# Substitutions in a minibinder against a Serratia response regulator

A helical phenylalanine, ringed by binder side chains, marks the site on this target, a response regulator transcription factor from Serratia. The starting design was a helical minibinder of 65 residues. All structures and effects on binding came from computation, and none was measured.

Target sequence: MALDVQLNKSVVIIEDHPSVRFALRTILSTENNIDVIGEASNGQEGILAVKKLKPDLIILDLILPDTNGLELVFNIKNHAANSKILIFSSHDPRIYAEKLAAIGCNGYISKSCTTEEILSMVRSVLAGYNCFPSNSQWSKEVKTSDTGDIVNRLTHRELTIFIALAKGQSNIGIAQALNISEKTVSTHKLNIKKKLNLNSSVEIASFAILHGLINGG

Starting binder sequence: MSPVEYFKKQIKDALELLPEKRLKKVVKRLKELKKEYKKSEDPEYYETYKASKKALKEYRERLSQ

Folding the sequences together gives this model.
Amino acid sequence: MALDVQLNKSVVIIEDHPSVRFALRTILSTENNIDVIGEASNGQEGILAVKKLKPDLIILDLILPDTNGLELVFNIKNHAANSKILIFSSHDPRIYAEKLAAIGCNGYISKSCTTEEILSMVRSVLAGYNCFPSNSQWSKEVKTSDTGDIVNRLTHRELTIFIALAKGQSNIGIAQALNISEKTVSTHKLNIKKKLNLNSSVEIASFAILHGLINGG
Amino acid sequence: MSPVEYFKKQIKDALELLPEKRLKKVVKRLKELKKEYKKSEDPEYYETYKASKKALKEYRERLSQ
Repeated sequence: MALDVQLNKSVVIIEDHPSVRFALRTILSTENNIDVIGEASNGQEGILAVKKLKPDLIILDLILPDTNGLELVFNIKNHAANSKILIFSSHDPRIYAEKLAAIGCNGYISKSCTTEEILSMVRSVLAGYNCFPSNSQWSKEVKTSDTGDIVNRLTHRELTIFIALAKGQSNIGIAQALNISEKTVSTHKLNIKKKLNLNSSVEIASFAILHGLINGG
Repeated sequence: MSPVEYFKKQIKDALELLPEKRLKKVVKRLKELKKEYKKSEDPEYYETYKASKKALKEYRERLSQ
């Protein structure tokens, strides 16, 4: 009988940590019909790779040294609208799920998933399904809280810094992770506090926990 | 489990599923990543790289029995 027109699916991985990229490549290499055709260690390299390679699937970390995954997804849509996008992150999907879906992501893989779970999600997204970890309760919780309004008040850069601060990361740690000055982190921190009507950094963590933007653990 | 321990486990589990014909590409990629580990010199990343090498060596030894 006639064979499928194309069985192989191309993947680009955008992730700054070389061990994570190697793990994903090794996992995906277990599938005969999946080829990892590119890797990038930051958002800028990622955009260039996607423009050049036009992959079937992009797997990207939500936090990258020069940008965040939300900004990267937005930029990718302008250049490769047909590519599927799967976030691979340890962040709580409740904070990002509605925004990720709205800007065109096709799913989210937790960095706590097993190899088989990762493969299952990749296969499903490539088959045309959207695969977010939330069930109806996750979706309902996001829709019925003011969490979405808070997320939308902040720029993507501010949201990245807000989550890091709420989880207890230092200005120095954030500055190093984002390759910006501590003064720039402090400026964003001030803007975040102003936009959210908060008076201190301690209130950032309390606010995030109170409104379900992070887990207390 | 720590992020390092998580990725060590995922690499081991993936190697158990990996078709033998794909092994040479995986070994080649790991060697290419060595340059990136040297650039970062992050001890946690280097530890994960060493564990990946060990897991791959053990897998190859089992295949040659």

## 1. Positions 18 and 33

Binder leucine 18 was changed to glycine and leucine 33 to lysine. Leu18, in a loop, had rested on target Ser29 and Thr30, and Leu33, in helix 2, on target Phe22. Predicted binding was far weaker than for the starting design. No reliable pose emerged, and the two effects could not be separated.

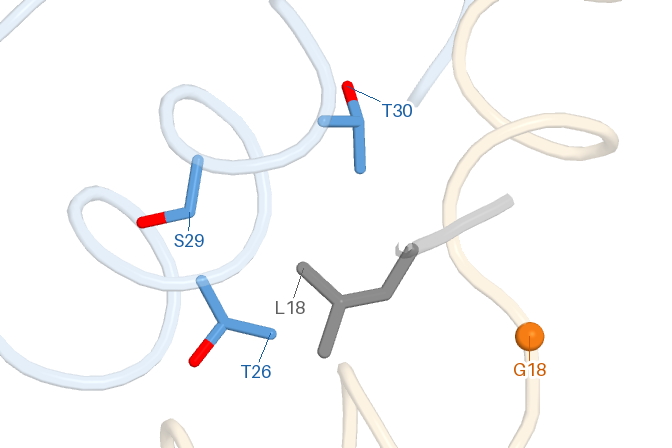
Leucine 18 to glycine, overlaid on the earlier pose, with the old side chain gray, the new residue orange and target Thr26, Ser29 and Thr30 blue. The close-ups each come from a single predicted structure, whose polar contacts are dashed; the text follows the consensus of the predictions, so the two can differ.

## 2. Position 18

Leucine 18 to glycine alone removed the binder side chain lying against target Ser29 and Thr30. This variant also came out far behind the starting design in the prediction. It could not be placed confidently, perhaps because glycine both gave up packing and loosened the loop.

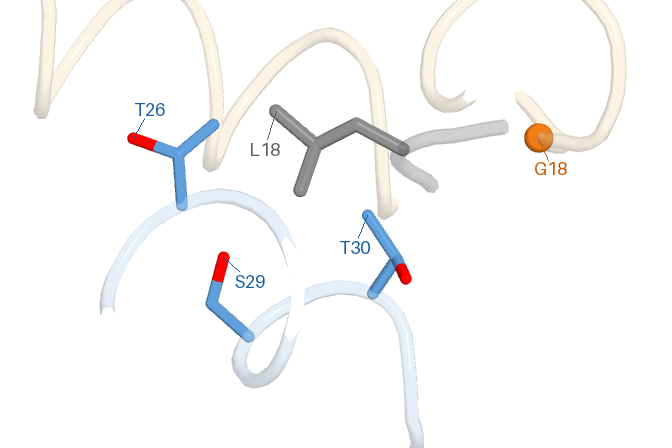
Leucine 18 to glycine, near target Thr26, Ser29 and Thr30.

## 3. Position 45

In binder helix 3, tyrosine 45 to aspartate replaced a ring that leaned on target His17. Predicted affinity rose sharply, and the substitution was carried forward. Asp45 met target Pro18 and hydrogen-bonded to Ser19, including its backbone. A small carboxylate probably suited the start of this target helix, where backbone amides lack partners.

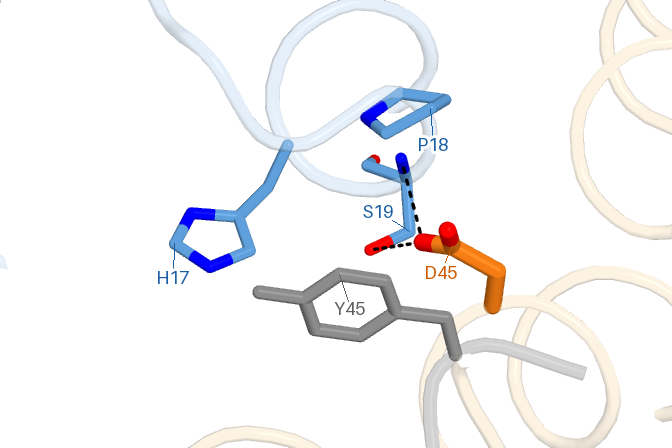
Tyrosine 45 to aspartate, with target His17, Pro18 and Ser19.

## 4. Position 33

Leucine 33 to alanine shortened a helix 2 side chain that covered target Pro18 and Phe22. Against the best design so far, predicted binding was greatly reduced. Ala33 made no lasting contact, and new contacts from binder Tyr37 apparently could not replace the lost hydrophobic packing.

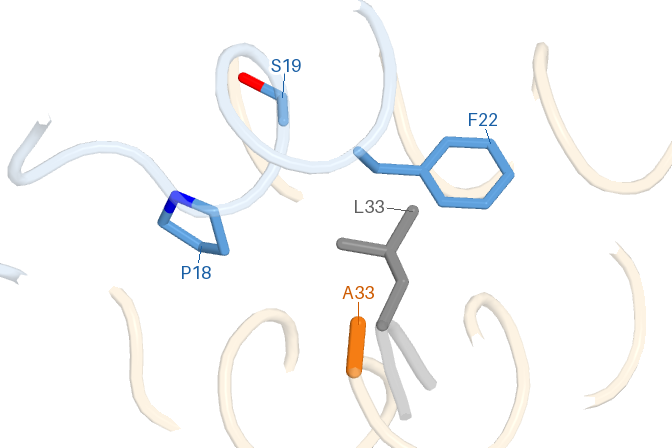
Leucine 33 to alanine, beside target Pro18, Ser19 and Phe22.

## 5. Position 25

Lysine 25 to glutamine, in helix 2, removed a salt bridge to target Asp35. Predicted binding was stronger, and the substitution was kept. Gln25 hydrogen-bonded to target Ser29 while binder Arg22 took over Asp35, so the benefit may have come from adding a bond while keeping that charge paired.

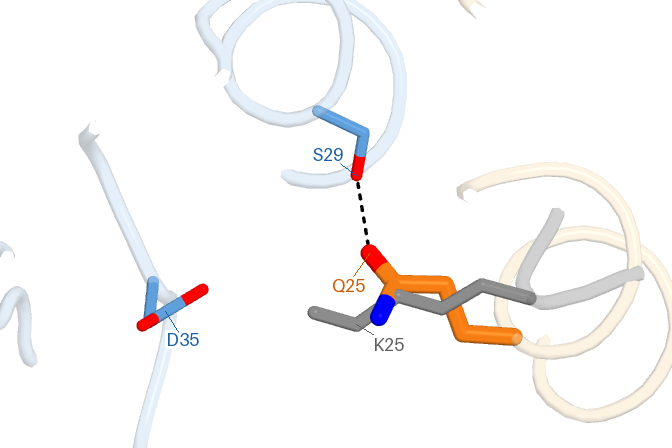
Lysine 25 to glutamine, with target Ser29 and Asp35.

## 6. Positions 7 and 18

This variant combined phenylalanine 7 to aspartate with leucine 18 to phenylalanine. Phe7, in helix 1, had touched target Val20, Ala23, Phe88 and Lys111, and Leu18 target Ser29 and Thr30. The pair was far inferior by the score and gave no dependable pose. An acid in a largely nonpolar patch, a bulky ring in the loop, or both could have been responsible.

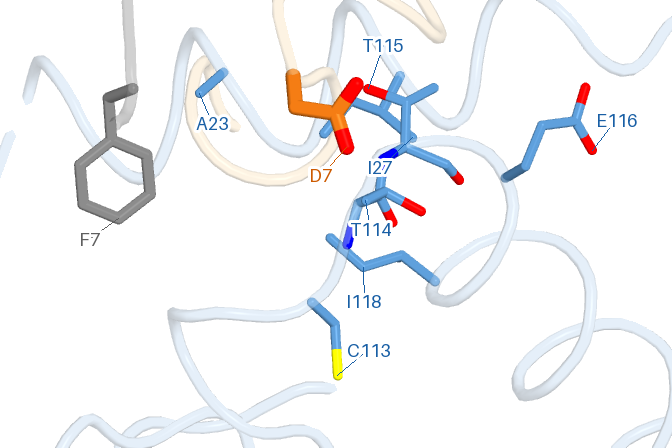
Phenylalanine 7 to aspartate, overlaid on the earlier pose, with target Ala23, Ile27, Cys113 and Ile118.

## 7. Position 13

Aspartate 13 to asparagine neutralized a helix 1 residue that only grazed target Thr115. Predicted affinity fell. Asn13 was equally peripheral, so the contacts did not explain the loss.

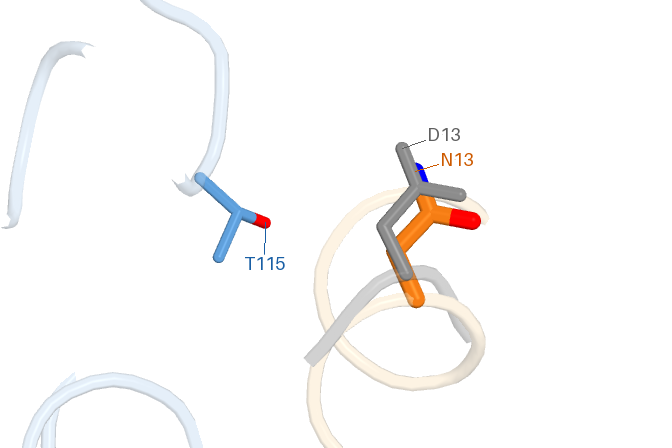
Aspartate 13 to asparagine, near target Thr115.

## 8. Positions 19 and 36

Proline 19 to leucine was paired with glutamate 36 to valine. The loop proline had sat against target Thr30, while Glu36, in helix 2, touched target Pro18 and formed a salt bridge with Arg21. Predicted binding was much weaker, and the pose was uncertain. Lost loop rigidity and the lost charge pair were both plausible causes.

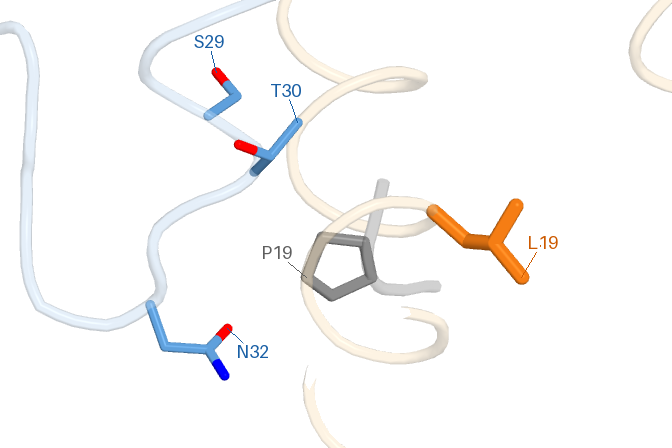
Proline 19 to leucine, overlaid on the earlier pose, with target Ser29, Thr30 and Asn32.

## 9. Position 22

Binder arginine 22, in helix 2, was changed to lysine. It had lain against target Ser29 and Asn32, bonded to the backbone of Glu31, Asn32 and Ile34, and paired with Asp35. The variant came out behind in the prediction. Lys22 bonded only to the backbone of target Ser29 and Glu31, suggesting that arginine's branched hydrogen-bond donors mattered beyond its charge.

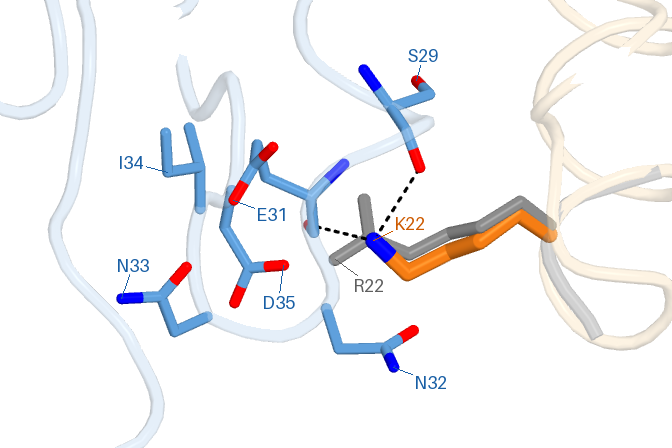
Arginine 22 to lysine, with target Ser29, Glu31, Asn32, Ile34 and Asp35.

## 10. Positions 22 and 26

Arginine 22 to serine and valine 26 to tyrosine were made together in helix 2. Arg22 had engaged the target from Ser29 to Asp35, and Val26 had touched target Phe22. Predicted affinity fell steeply. Ser22 merely brushed target Ser29, Tyr26 lay on target Phe22 and Thr26, and binder Leu15 and Gln25 lost contacts. Losing the arginine's bonds probably contributed, though the tyrosine may also have crowded its neighbors.

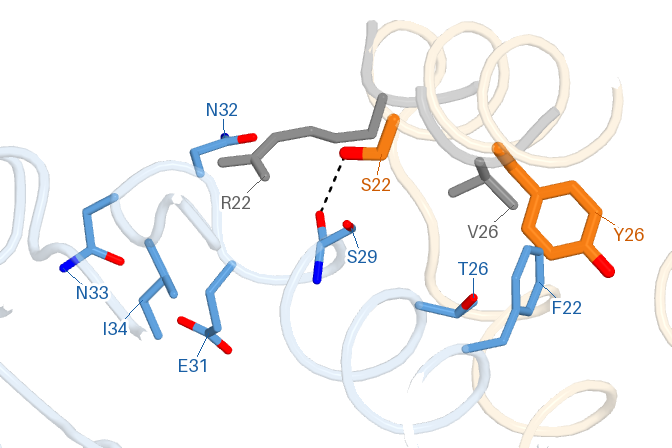
Arginine 22 to serine and valine 26 to tyrosine, with target Phe22, Thr26, Ser29 and Asn32.

## 11. Positions 26 and 45

Valine 26 to proline accompanied aspartate 45 to asparagine. Val26 had contacted target Phe22, and Asp45 target Pro18 and Ser19. Predicted binding was greatly reduced, with no convincing pose. Proline may have distorted helix 2, and asparagine may have accepted hydrogen bonds less well, but neither was tested alone.

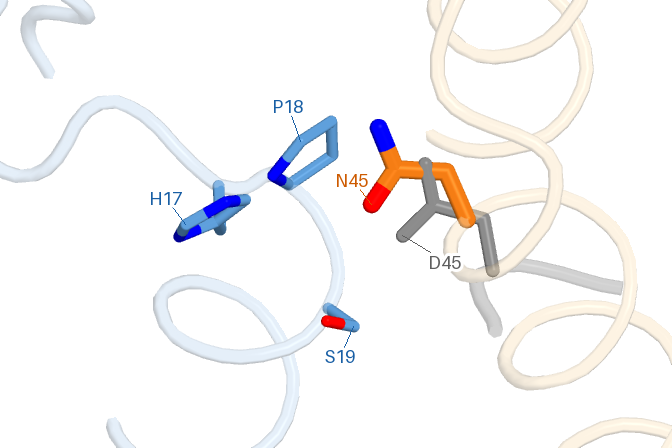
Aspartate 45 to asparagine, with target His17, Pro18 and Ser19.

## 12. Position 15

Leucine 15 to alanine trimmed a helix 1 residue resting on target Thr26. The variant was inferior by the score. Ala15 scarcely reached that threonine, and binder Phe7 and Gln10 lost some contacts, suggesting that the leucine helped seat the helix.

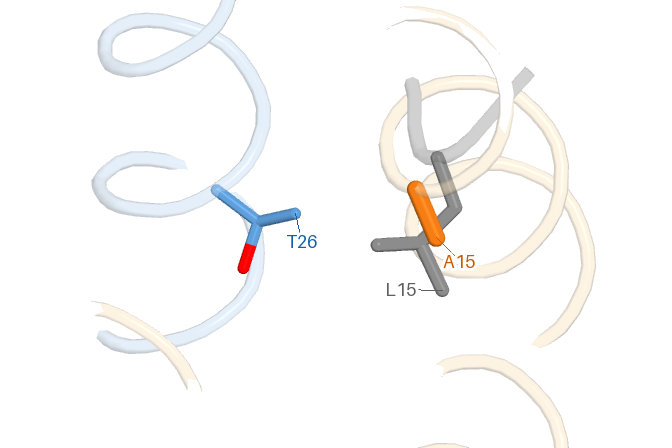
Leucine 15 to alanine, beside target Thr26.

## 13. Positions 6 and 11

Helix 1 received tyrosine 6 to glutamine and isoleucine 11 to valine. Tyr6 had lain along target Lys111, Ser112 and Cys113, and Ile11 on target Phe22 and Ala23. Predicted binding was weaker. Gln6 bonded to the backbone of target Ser112 and Cys113, and Val11 kept the isoleucine's partners, but binder Phe7 lost much of its packing. Either smaller side chain might have shifted the helix.

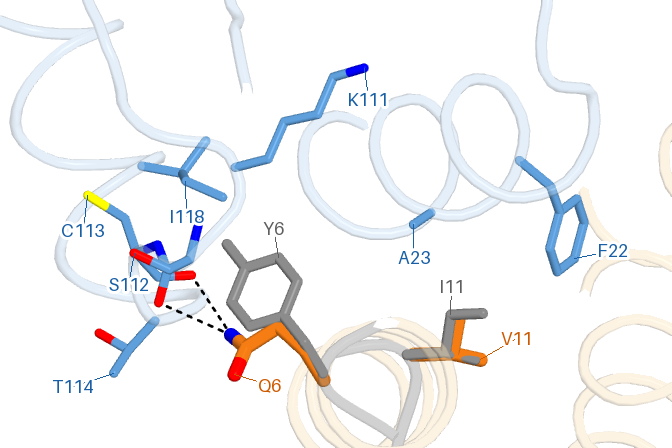
Tyrosine 6 to glutamine and isoleucine 11 to valine, with target Phe22, Ala23, Ser112 and Cys113.

## 14. Position 10

Glutamine 10 to tryptophan replaced a helix 1 residue that touched target Thr114 and hydrogen-bonded to Thr115. Predicted affinity fell. Trp10 reached target Ala23, Ile27, Phe88, Lys111 and Ile118 and bonded to the Cys113 backbone, but the Thr115 bonds disappeared and binder Tyr6 and Phe7 lost contacts. The large ring apparently displaced more than it contributed.

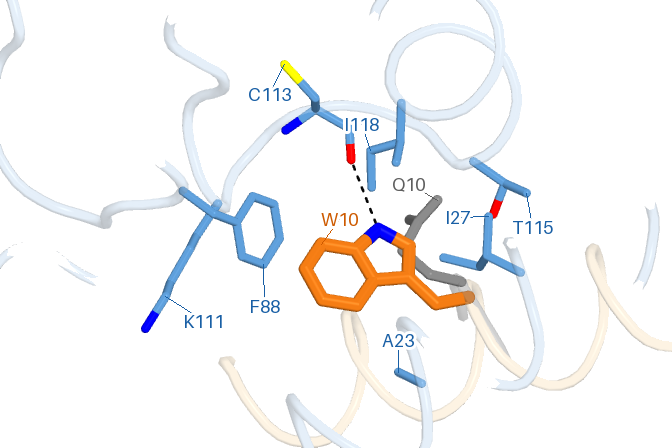
Glutamine 10 to tryptophan, with target Ile27, Phe88, Cys113 and Thr115.

## 15. Positions 7 and 29

Phenylalanine 7 to arginine was combined with arginine 29 to aspartate. Phe7 had contacted target Val20, Ala23, Phe88 and Lys111. Arg29, in helix 2, had touched target Phe22 and paired with Glu39, while lying against the likewise positive Arg25. Predicted binding was greatly improved, and both substitutions were retained.

Arg7 kept target Val20 and Lys111 as partners and bonded to the Lys111 backbone, while binder Gln10 gained bonds to the same target loop. Asp29 stayed against target Phe22 and formed a salt bridge with Arg25. Turning repulsion into attraction and adding backbone bonds may both have helped, but neither substitution was isolated.

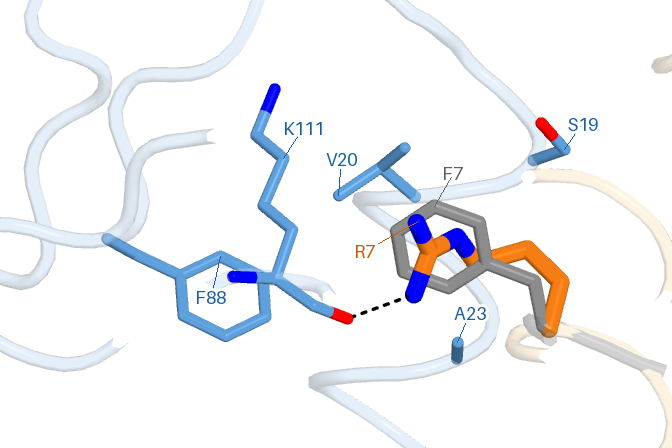
Phenylalanine 7 to arginine, with target Val20, Ala23, Phe88 and Lys111.

## 16. Position 26

Valine 26 to serine altered a helix 2 residue that now only skimmed target Phe22, Thr26 and Ser29. The prediction put it far behind the best design so far, without a trustworthy pose. Such light contacts did not explain the loss, although valine may have supported the binder's own packing.

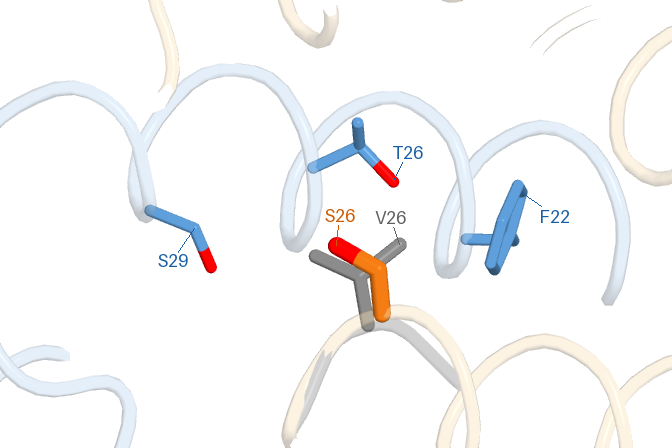
Valine 26 to serine, overlaid on the earlier pose, with target Phe22, Thr26 and Ser29.

## What the predictions favored

Variant 15 was the best overall, with far stronger predicted binding than the starting design and a confidently modelled interface. It carried phenylalanine 7 to arginine, lysine 25 to glutamine, arginine 29 to aspartate and tyrosine 45 to aspartate.

Final binder sequence: MSPVEYRKKQIKDALELLPEKRLKQVVKDLKELKKEYKKSEDPEDYETYKASKKALKEYRERLSQ

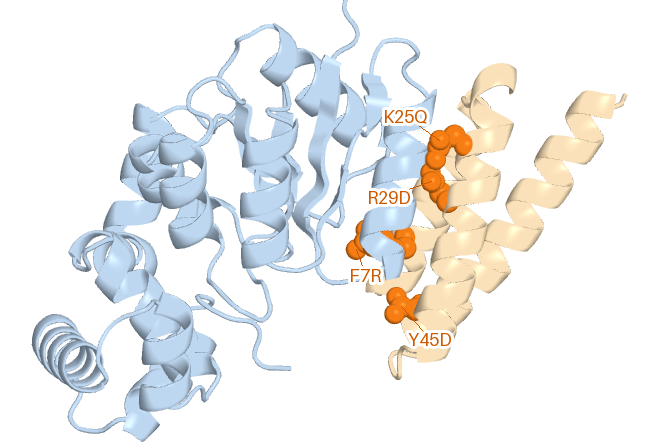
The final complex, with the target pale blue, the binder pale orange and side chains that differ from the start as orange spheres.

The predictions favored aliphatic side chains along the target helix: binder Leu33 on target Pro18 and Phe22, Leu15 on Thr26, and Leu18 on Ser29 and Thr30. Around this strip they favored well-matched polar groups: binder Asp45 at target Ser19, Gln25 at Ser29, Arg22 across Glu31 to Asp35, and Gln10 near Cys113. Binder Arg7, at the target Lys111 backbone, and Asp29, opposite target Arg25, were favored as a pair.

The predictions argued against shortening those leucines, replacing binder Arg22 even with lysine, or putting tryptophan at position 10. They also favored keeping binder Val26 and Asp13, since replacing either lowered predicted affinity despite their slight contact with the target.